Researcher: The target is a transcriptional regulator from Halobacteriales: MAYDIEDTAEFTAGNHDNVHRLHVVTQKRRYNLIVDILGHPRGLPSLSELDYMNPPVERTTIQDHLQRLIEVDVVETVVIPVGERSRDLPHVFYGLTESGRQLLDSHGLLDEAEAWQDLYARVEKPEKIRTYEDAPRPERTEI

The starting nanobody, numbered sequentially along its chain, is: QVQLQESGGGLVQPGGSLRLSCAASGTTVSDSIMGWYRQAPGKERELVASITISGIKLYAESVEGRFTISRDNVKNTLYLQMNSLKPEDTAMYYCRDFSEGSWGQGTQVTVSS

In silico complex, binder last:
Amino acid sequence: MAYDIEDTAEFTAGNHDNVHRLHVVTQKRRYNLIVDILGHPRGLPSLSELDYMNPPVERTTIQDHLQRLIEVDVVETVVIPVGERSRDLPHVFYGLTESGRQLLDSHGLLDEAEAWQDLYARVEKPEKIRTYEDAPRPERTEI
Amino acid sequence: QVQLQESGGGLVQPGGSLRLSCAASGTTVSDSIMGWYRQAPGKERELVASITISGIKLYAESVEGRFTISRDNVKNTLYLQMNSLKPEDTAMYYCRDFSEGSWGQGTQVTVSS
Repeated sequence: MAYDIEDTAEFTAGNHDNVHRLHVVTQKRRYNLIVDILGHPRGLPSLSELDYMNPPVERTTIQDHLQRLIEVDVVETVVIPVGERSRDLPHVFYGLTESGRQLLDSHGLLDEAEAWQDLYARVEKPEKIRTYEDAPRPERTEI
Repeated sequence: QVQLQESGGGLVQPGGSLRLSCAASGTTVSDSIMGWYRQAPGKERELVASITISGIKLYAESVEGRFTISRDNVKNTLYLQMNSLKPEDTAMYYCRDFSEGSWGQGTQVTVSS
């Protein structure tokens, strides 16, 4: 699936924003984090899961990259409500926004998401990370 | 801009080994998510192995334990070591930078007695 930046040029006052968003997304570490999100079996990794997949990058550096992706509306946080949290499980998760999915679709990545998930699922993970992989995520039930 | 050249394919007997190479220019293999795909006649291309920027190696179930992906950052080259080859591994093999939209010509692997 080919990228076509010109299809988005006339829709918004922020048409330069799509060029900027592509620049943010194509930085190698941020692109790697996006692929990790796509590969996650739930599409919603916690920070600890992303940290496991990205040695030797420091946790705070991962957080900074995620924040940049959030600022350009490619990534969003999904948070378990306070009353539903477990003390020993993560409650903040990172997912792709609908706008982010549309942007990535121009690179063909969404066509390969299932194959990447199959490979990701087979990566050797410590029990803690596997437990976090299985931890509850909010359902996408927007009412 | 990115150029990937696959080589190392050939005819091999079942149980044999081959090492595929992918020489890269216009990109740095250690700065990219790289993968090996294969396509058998009449089938869709499938991702069989990948290596992340951090060096984590990922494999499809059909090749795990038999194939090893690796890279040489000095030569800017991606490798696929294929051991214990089976007739089912017969396919055209392609390397790919995940940001790359086009496919190269690939290298043919044929496993036949």

Modeller: Every structure and every change in binding described here is a computed prediction rather than a measurement.

Researcher: What does I33T do in the binder's CDR1?

Modeller: The mutant is predicted to bind far more weakly. I33 rests against target Y31, N32, V35 and W116, and with threonine no reliable binding arrangement emerges. A smaller, more polar side chain probably suits this largely hydrophobic patch poorly.

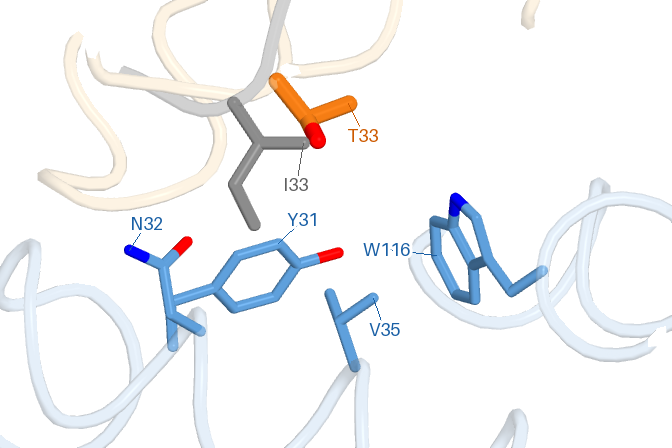
I33T is shown with the old side chain gray, the new one orange, and target Y31, N32, V35 and W116 blue. Throughout, dashed lines are the polar contacts of just the one model drawn; some don't hold up in repeat predictions, and the text doesn't count them.

Researcher: And Y59R, in CDR2?

Modeller: It is computed to be favorable and becomes the template. Tyrosine and arginine both only graze target L119 and R122, so local contacts don't explain the gain. Elsewhere, binder I53 gains contact with target R29 and a backbone hydrogen bond to target N32, while binder L58 loses target V123.

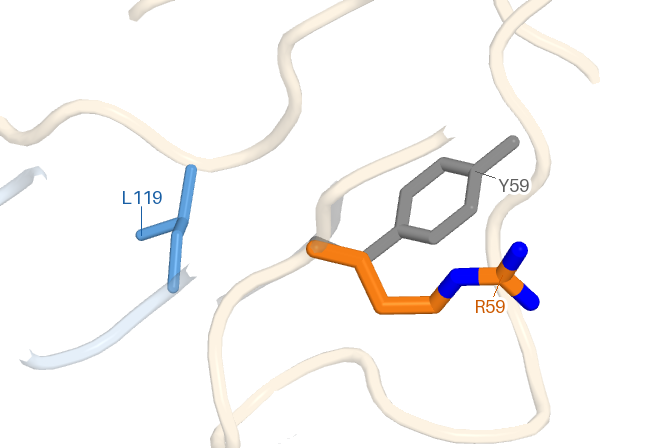
Y59R is shown beside target L119.

Researcher: What about L58P with R59S?

Modeller: Predicted binding is much weaker. Proline keeps target L119 and reaches V123, but loses leucine's aromatic partners, W116 and Y120. S59 gains a backbone hydrogen bond to target R122, while binder I53 loses its bond to target N32. The lost aromatic packing may matter, though the mutations' effects can't be separated.

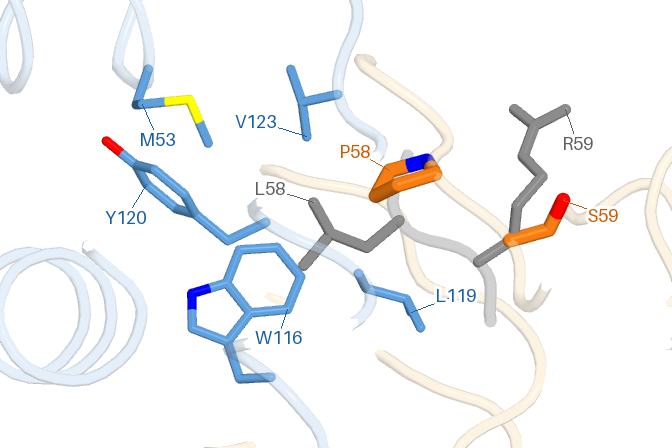
L58P and R59S appear with target W116, L119, Y120 and V123.

Researcher: How does I56V fare, also in CDR2?

Modeller: It is computed to be strongly unfavorable. I56 lies against target M53 and V123, and the valine mutant can't be placed with confidence. Valine is just one carbon smaller, suggesting that this hydrophobic contact needs a close fit.

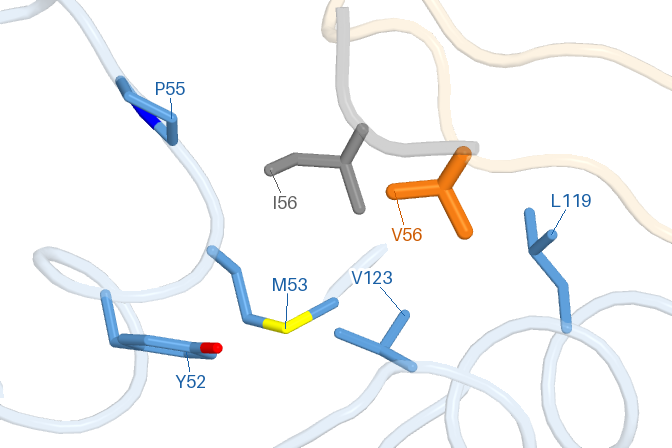
I56V is drawn among target Y52, M53, P55 and V123.

Researcher: Suppose CDR1 takes S32E and I33V together?

Modeller: That mutant is predicted to bind much more weakly, with no dependable pose. S32 only brushes target K28, whereas I33 has several packing partners. Shortening the isoleucine could loosen that packing, but the glutamate may also contribute.

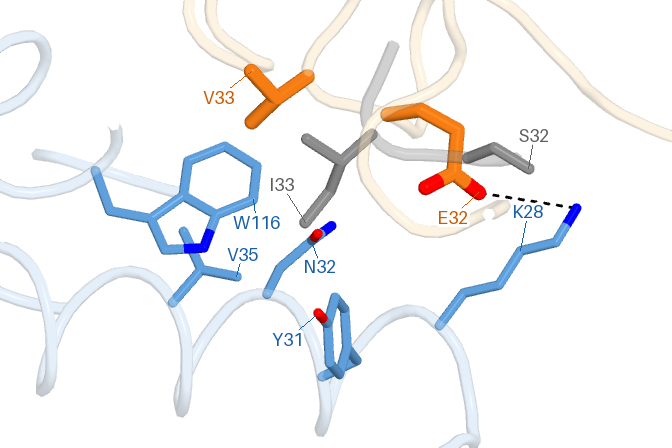
S32E and I33V appear with target K28, Y31, N32, V35 and W116.

Researcher: And S54F with I56M, in CDR2?

Modeller: The pair is computed to be highly unfavorable, and its geometry is uncertain. In the template, S54 hydrogen-bonds to target R29 and the backbone of target P55. Phenylalanine may crowd that spot, or flexible methionine may replace isoleucine's packing poorly.

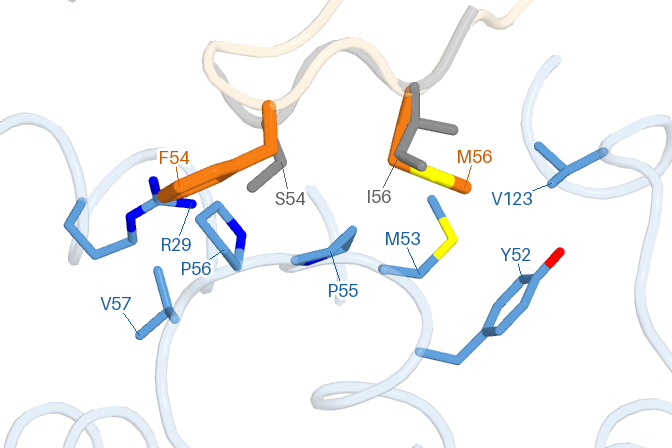
S54F and I56M are laid onto the earlier pose, near target R29, M53, P55 and V123.

Researcher: What happens with L58I?

Modeller: Binding is predicted to be far weaker. L58 contacts target W116, L119 and Y120, while the mutant yields no trustworthy complex. The two side chains are equal in size and both hydrophobic, so shape probably matters: isoleucine branches closer to the backbone.

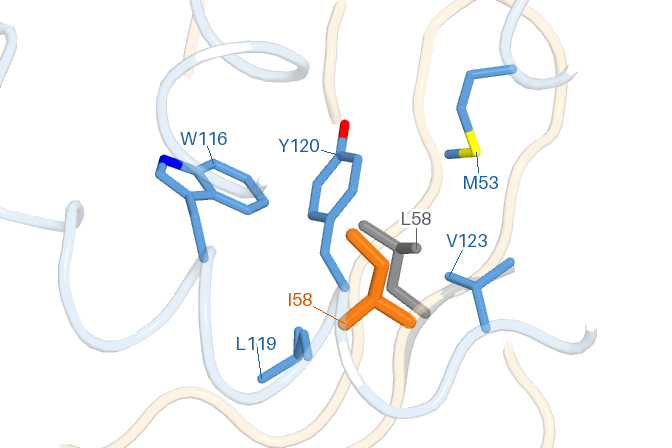
L58I is overlaid on the earlier pose, with target W116, L119 and Y120.

Researcher: Back in CDR1, what about S32Y?

Modeller: It is computed to be very unfavorable, leaving the binder's placement unresolved. Serine's glancing contact with target K28 doesn't account for that, though there may be too little room for a ring.

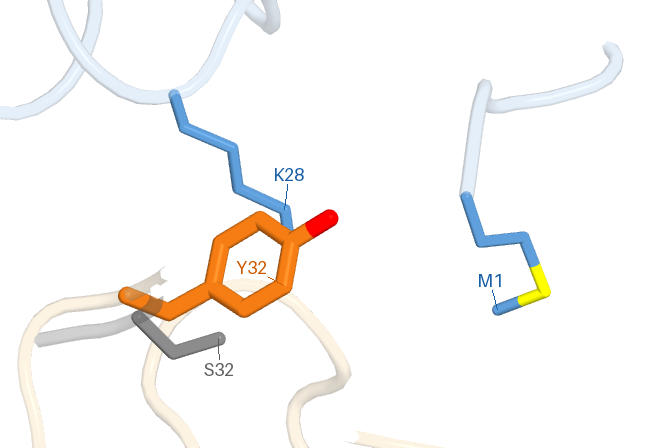
S32Y is superimposed on the earlier pose, beside target M1 and K28.

Researcher: What does S54G do?

Modeller: This mutant is predicted to bind more tightly and is the new template. Glycine gives up serine's hydrogen bonds and only skims target R29 and P55. Binder I33 also loses target W116, and binder E61 approaches the like-charged target D118. None of this explains the gain; perhaps glycine lets CDR2 turn with less strain.

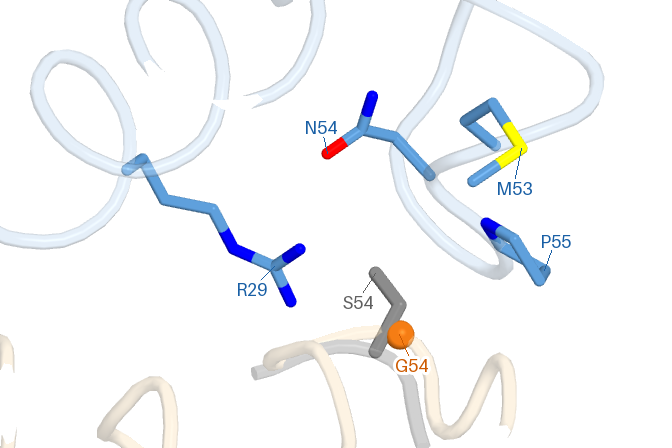
S54G is shown with target R29, M53, N54 and P55.

Researcher: How about L58M with R59E?

Modeller: Together they are computed to be strongly unfavorable. Like proline, methionine trades target W116 and Y120 for V123, while E59 stays at the fringe of the interface. Binder T27 gains a hydrogen bond to target K28, but binder I53 loses its bond to target N32. Lost aromatic packing is again plausible, although the charge reversal could share the blame.

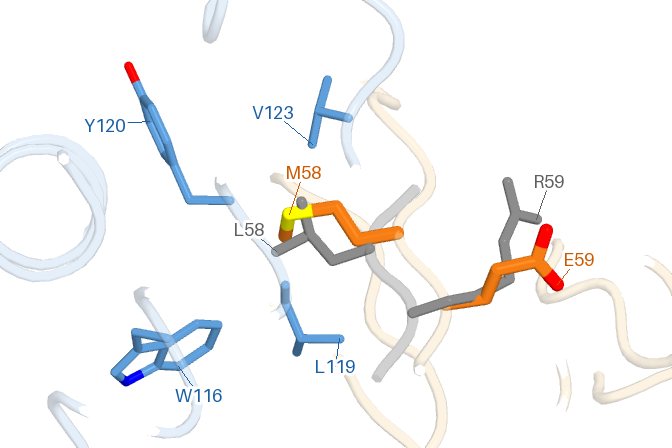
L58M and R59E appear with target W116, L119, Y120 and V123.

Researcher: And I56A?

Modeller: Much weaker binding is predicted, without a reliable pose. Alanine's methyl group presumably can't fill the space isoleucine occupies against target M53 and V123.

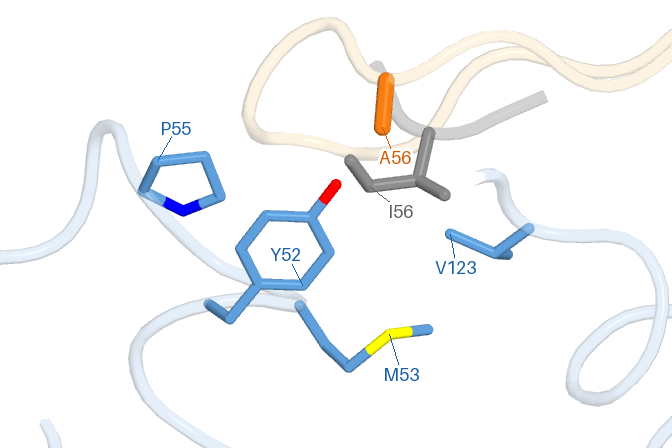
I56A is drawn near target Y52, M53, P55 and V123.

Researcher: What comes of S32D?

Modeller: It is computed to be highly unfavorable. In this template, S32 hydrogen-bonds to target K28. Aspartate touches that lysine but forms neither a hydrogen bond nor a salt bridge, so it may shed water without compensation. Nearby opposite charges don't necessarily pair.

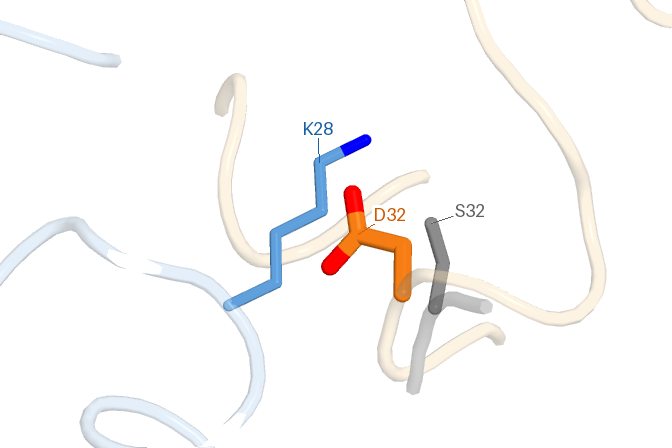
S32D is shown beside target K28.

Researcher: And S99D, in CDR3?

Modeller: The mutant is predicted to bind far more weakly. S99 sits against target K28, but aspartate gives no convincing complex, so the contacts leave the cause open.

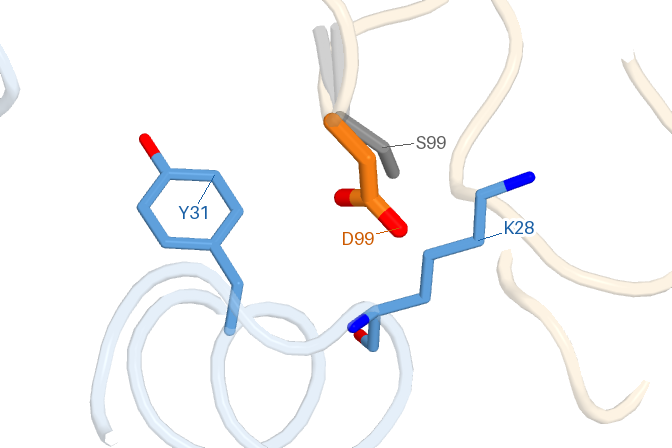
S99D appears with target K28 and Y31.

Researcher: How does I56R compare with the template?

Modeller: It is computed to be very unfavorable. Arginine keeps target M53, adds Y52 and P55, and hydrogen-bonds to the Y52 backbone, but leaves V123. Binder L58 picks up that valine, while binder Y37, L47 and I53 lose packing against target E112, W116 and R29, respectively. The new contacts apparently can't replace isoleucine's compact hydrophobic fit.

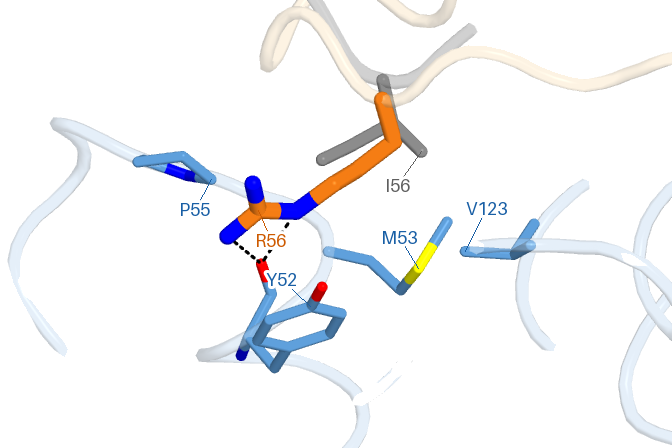
I56R is drawn among target Y52, M53, P55 and V123.

Researcher: What about I33L in CDR1 with R96G in CDR3?

Modeller: Tighter binding is predicted, and both mutations enter the template. L33 keeps target Y31 and V35 and exchanges N32 for W116. G96 has no lasting target contact, giving up arginine's salt bridge to target E112. Binder D97 now forms a salt bridge with target K28, and binder S32 and F98 gain packing against target K28 and Y31, respectively. Binder E61 loses its salt bridge to target R122, and binder S99 its packing against target K28. Leucine may fit better, or glycine may let CDR3 rearrange; neither can be credited alone.

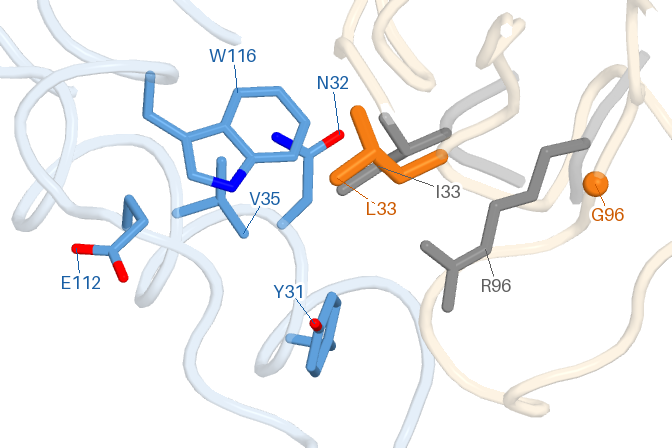
I33L and R96G appear with target Y31, N32, V35, E112 and W116.

Researcher: And L58W with R59N?

Modeller: That pair is computed to be strongly unfavorable, with no settled pose. In the template, L58 touches target L119 and Y120, and R59 makes a backbone hydrogen bond to target R122. Tryptophan may be too bulky against this helix, though asparagine's share is unknown.

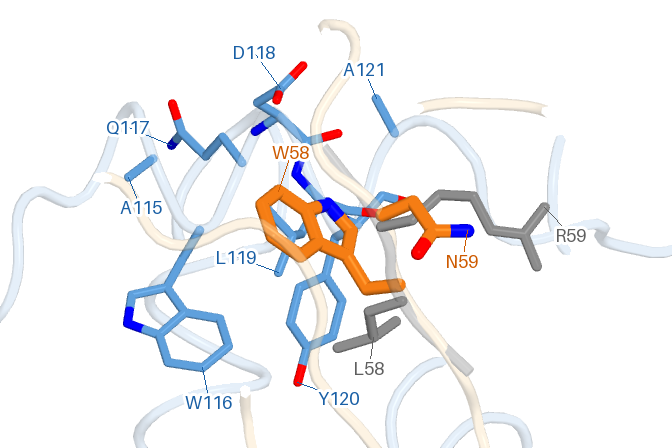
L58W and R59N are laid onto the earlier pose, near target W116, D118, L119 and Y120.

Researcher: What does D97N do in CDR3?

Modeller: It is predicted to bind much more weakly. The salt bridge to target K28 disappears, and asparagine finds no steady partner. The binder shifts, with its S32, L33 and E64 losing packing against target K28, Y31 and R122, respectively. Since asparagine is about aspartate's size, the charge probably anchors this region.

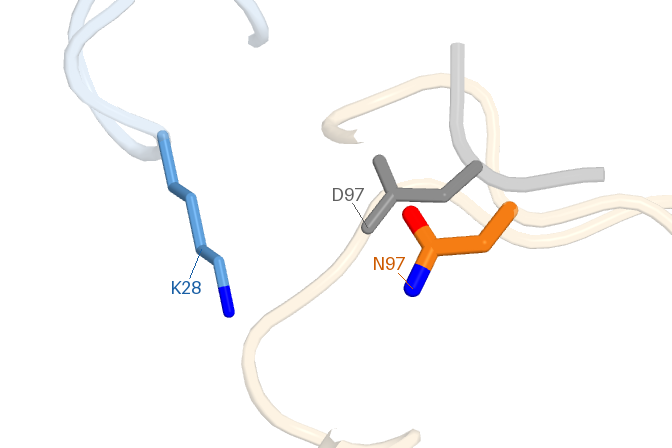
D97N is shown beside target K28.

Researcher: And G54W?

Modeller: Predicted binding is far weaker, and the mutant can't be positioned reliably. Glycine scarcely meets target P55; tryptophan may crowd that target loop or restrict the binder's turn.

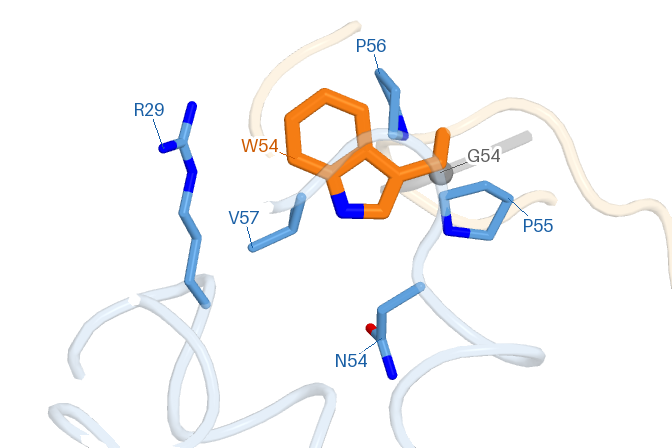
G54W appears with target R29, N54, P55, P56 and V57.

Researcher: Which design comes out best overall?

Modeller: The one carrying I33L, S54G, Y59R and R96G, which is predicted to bind far more tightly than the start, with a confidently modelled interface. Its sequence is: QVQLQESGGGLVQPGGSLRLSCAASGTTVSDSLMGWYRQAPGKERELVASITIGGIKLRAESVEGRFTISRDNVKNTLYLQMNSLKPEDTAMYYCGDFSEGSWGQGTQVTVSS

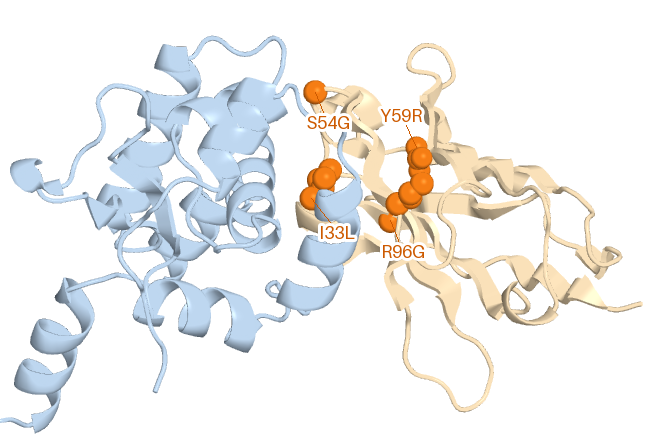
The whole final complex shows the target in pale blue, the binder in pale orange, and side chains that differ from the start as orange spheres.

Researcher: What does this target want from a binder?

Modeller: The predictions favor closely fitted hydrophobic side chains against its helices: binder L33 on target Y31, V35 and W116, binder I56 on target M53 and V123, and binder L58 on target L119 and Y120. Binder L47, I53 and F98 add packing, though no mutant tests them.

They also favor a negative charge at binder 97 to pair with target K28, which in the final model also meets binder S32, S99 and E100. On the binder, glycine is preferred at 54 and arginine at 59, while glycine at 96 is supported only alongside L33.

They argue against reshaping binder 56 or 58, even conservatively, putting a small polar residue at 33, adding a bulky ring at 32 or 54, or neutralizing 97. Extra acids near target K28 are no shortcut either: at binder 32 and 99, the predictions favor keeping small, neutral serine.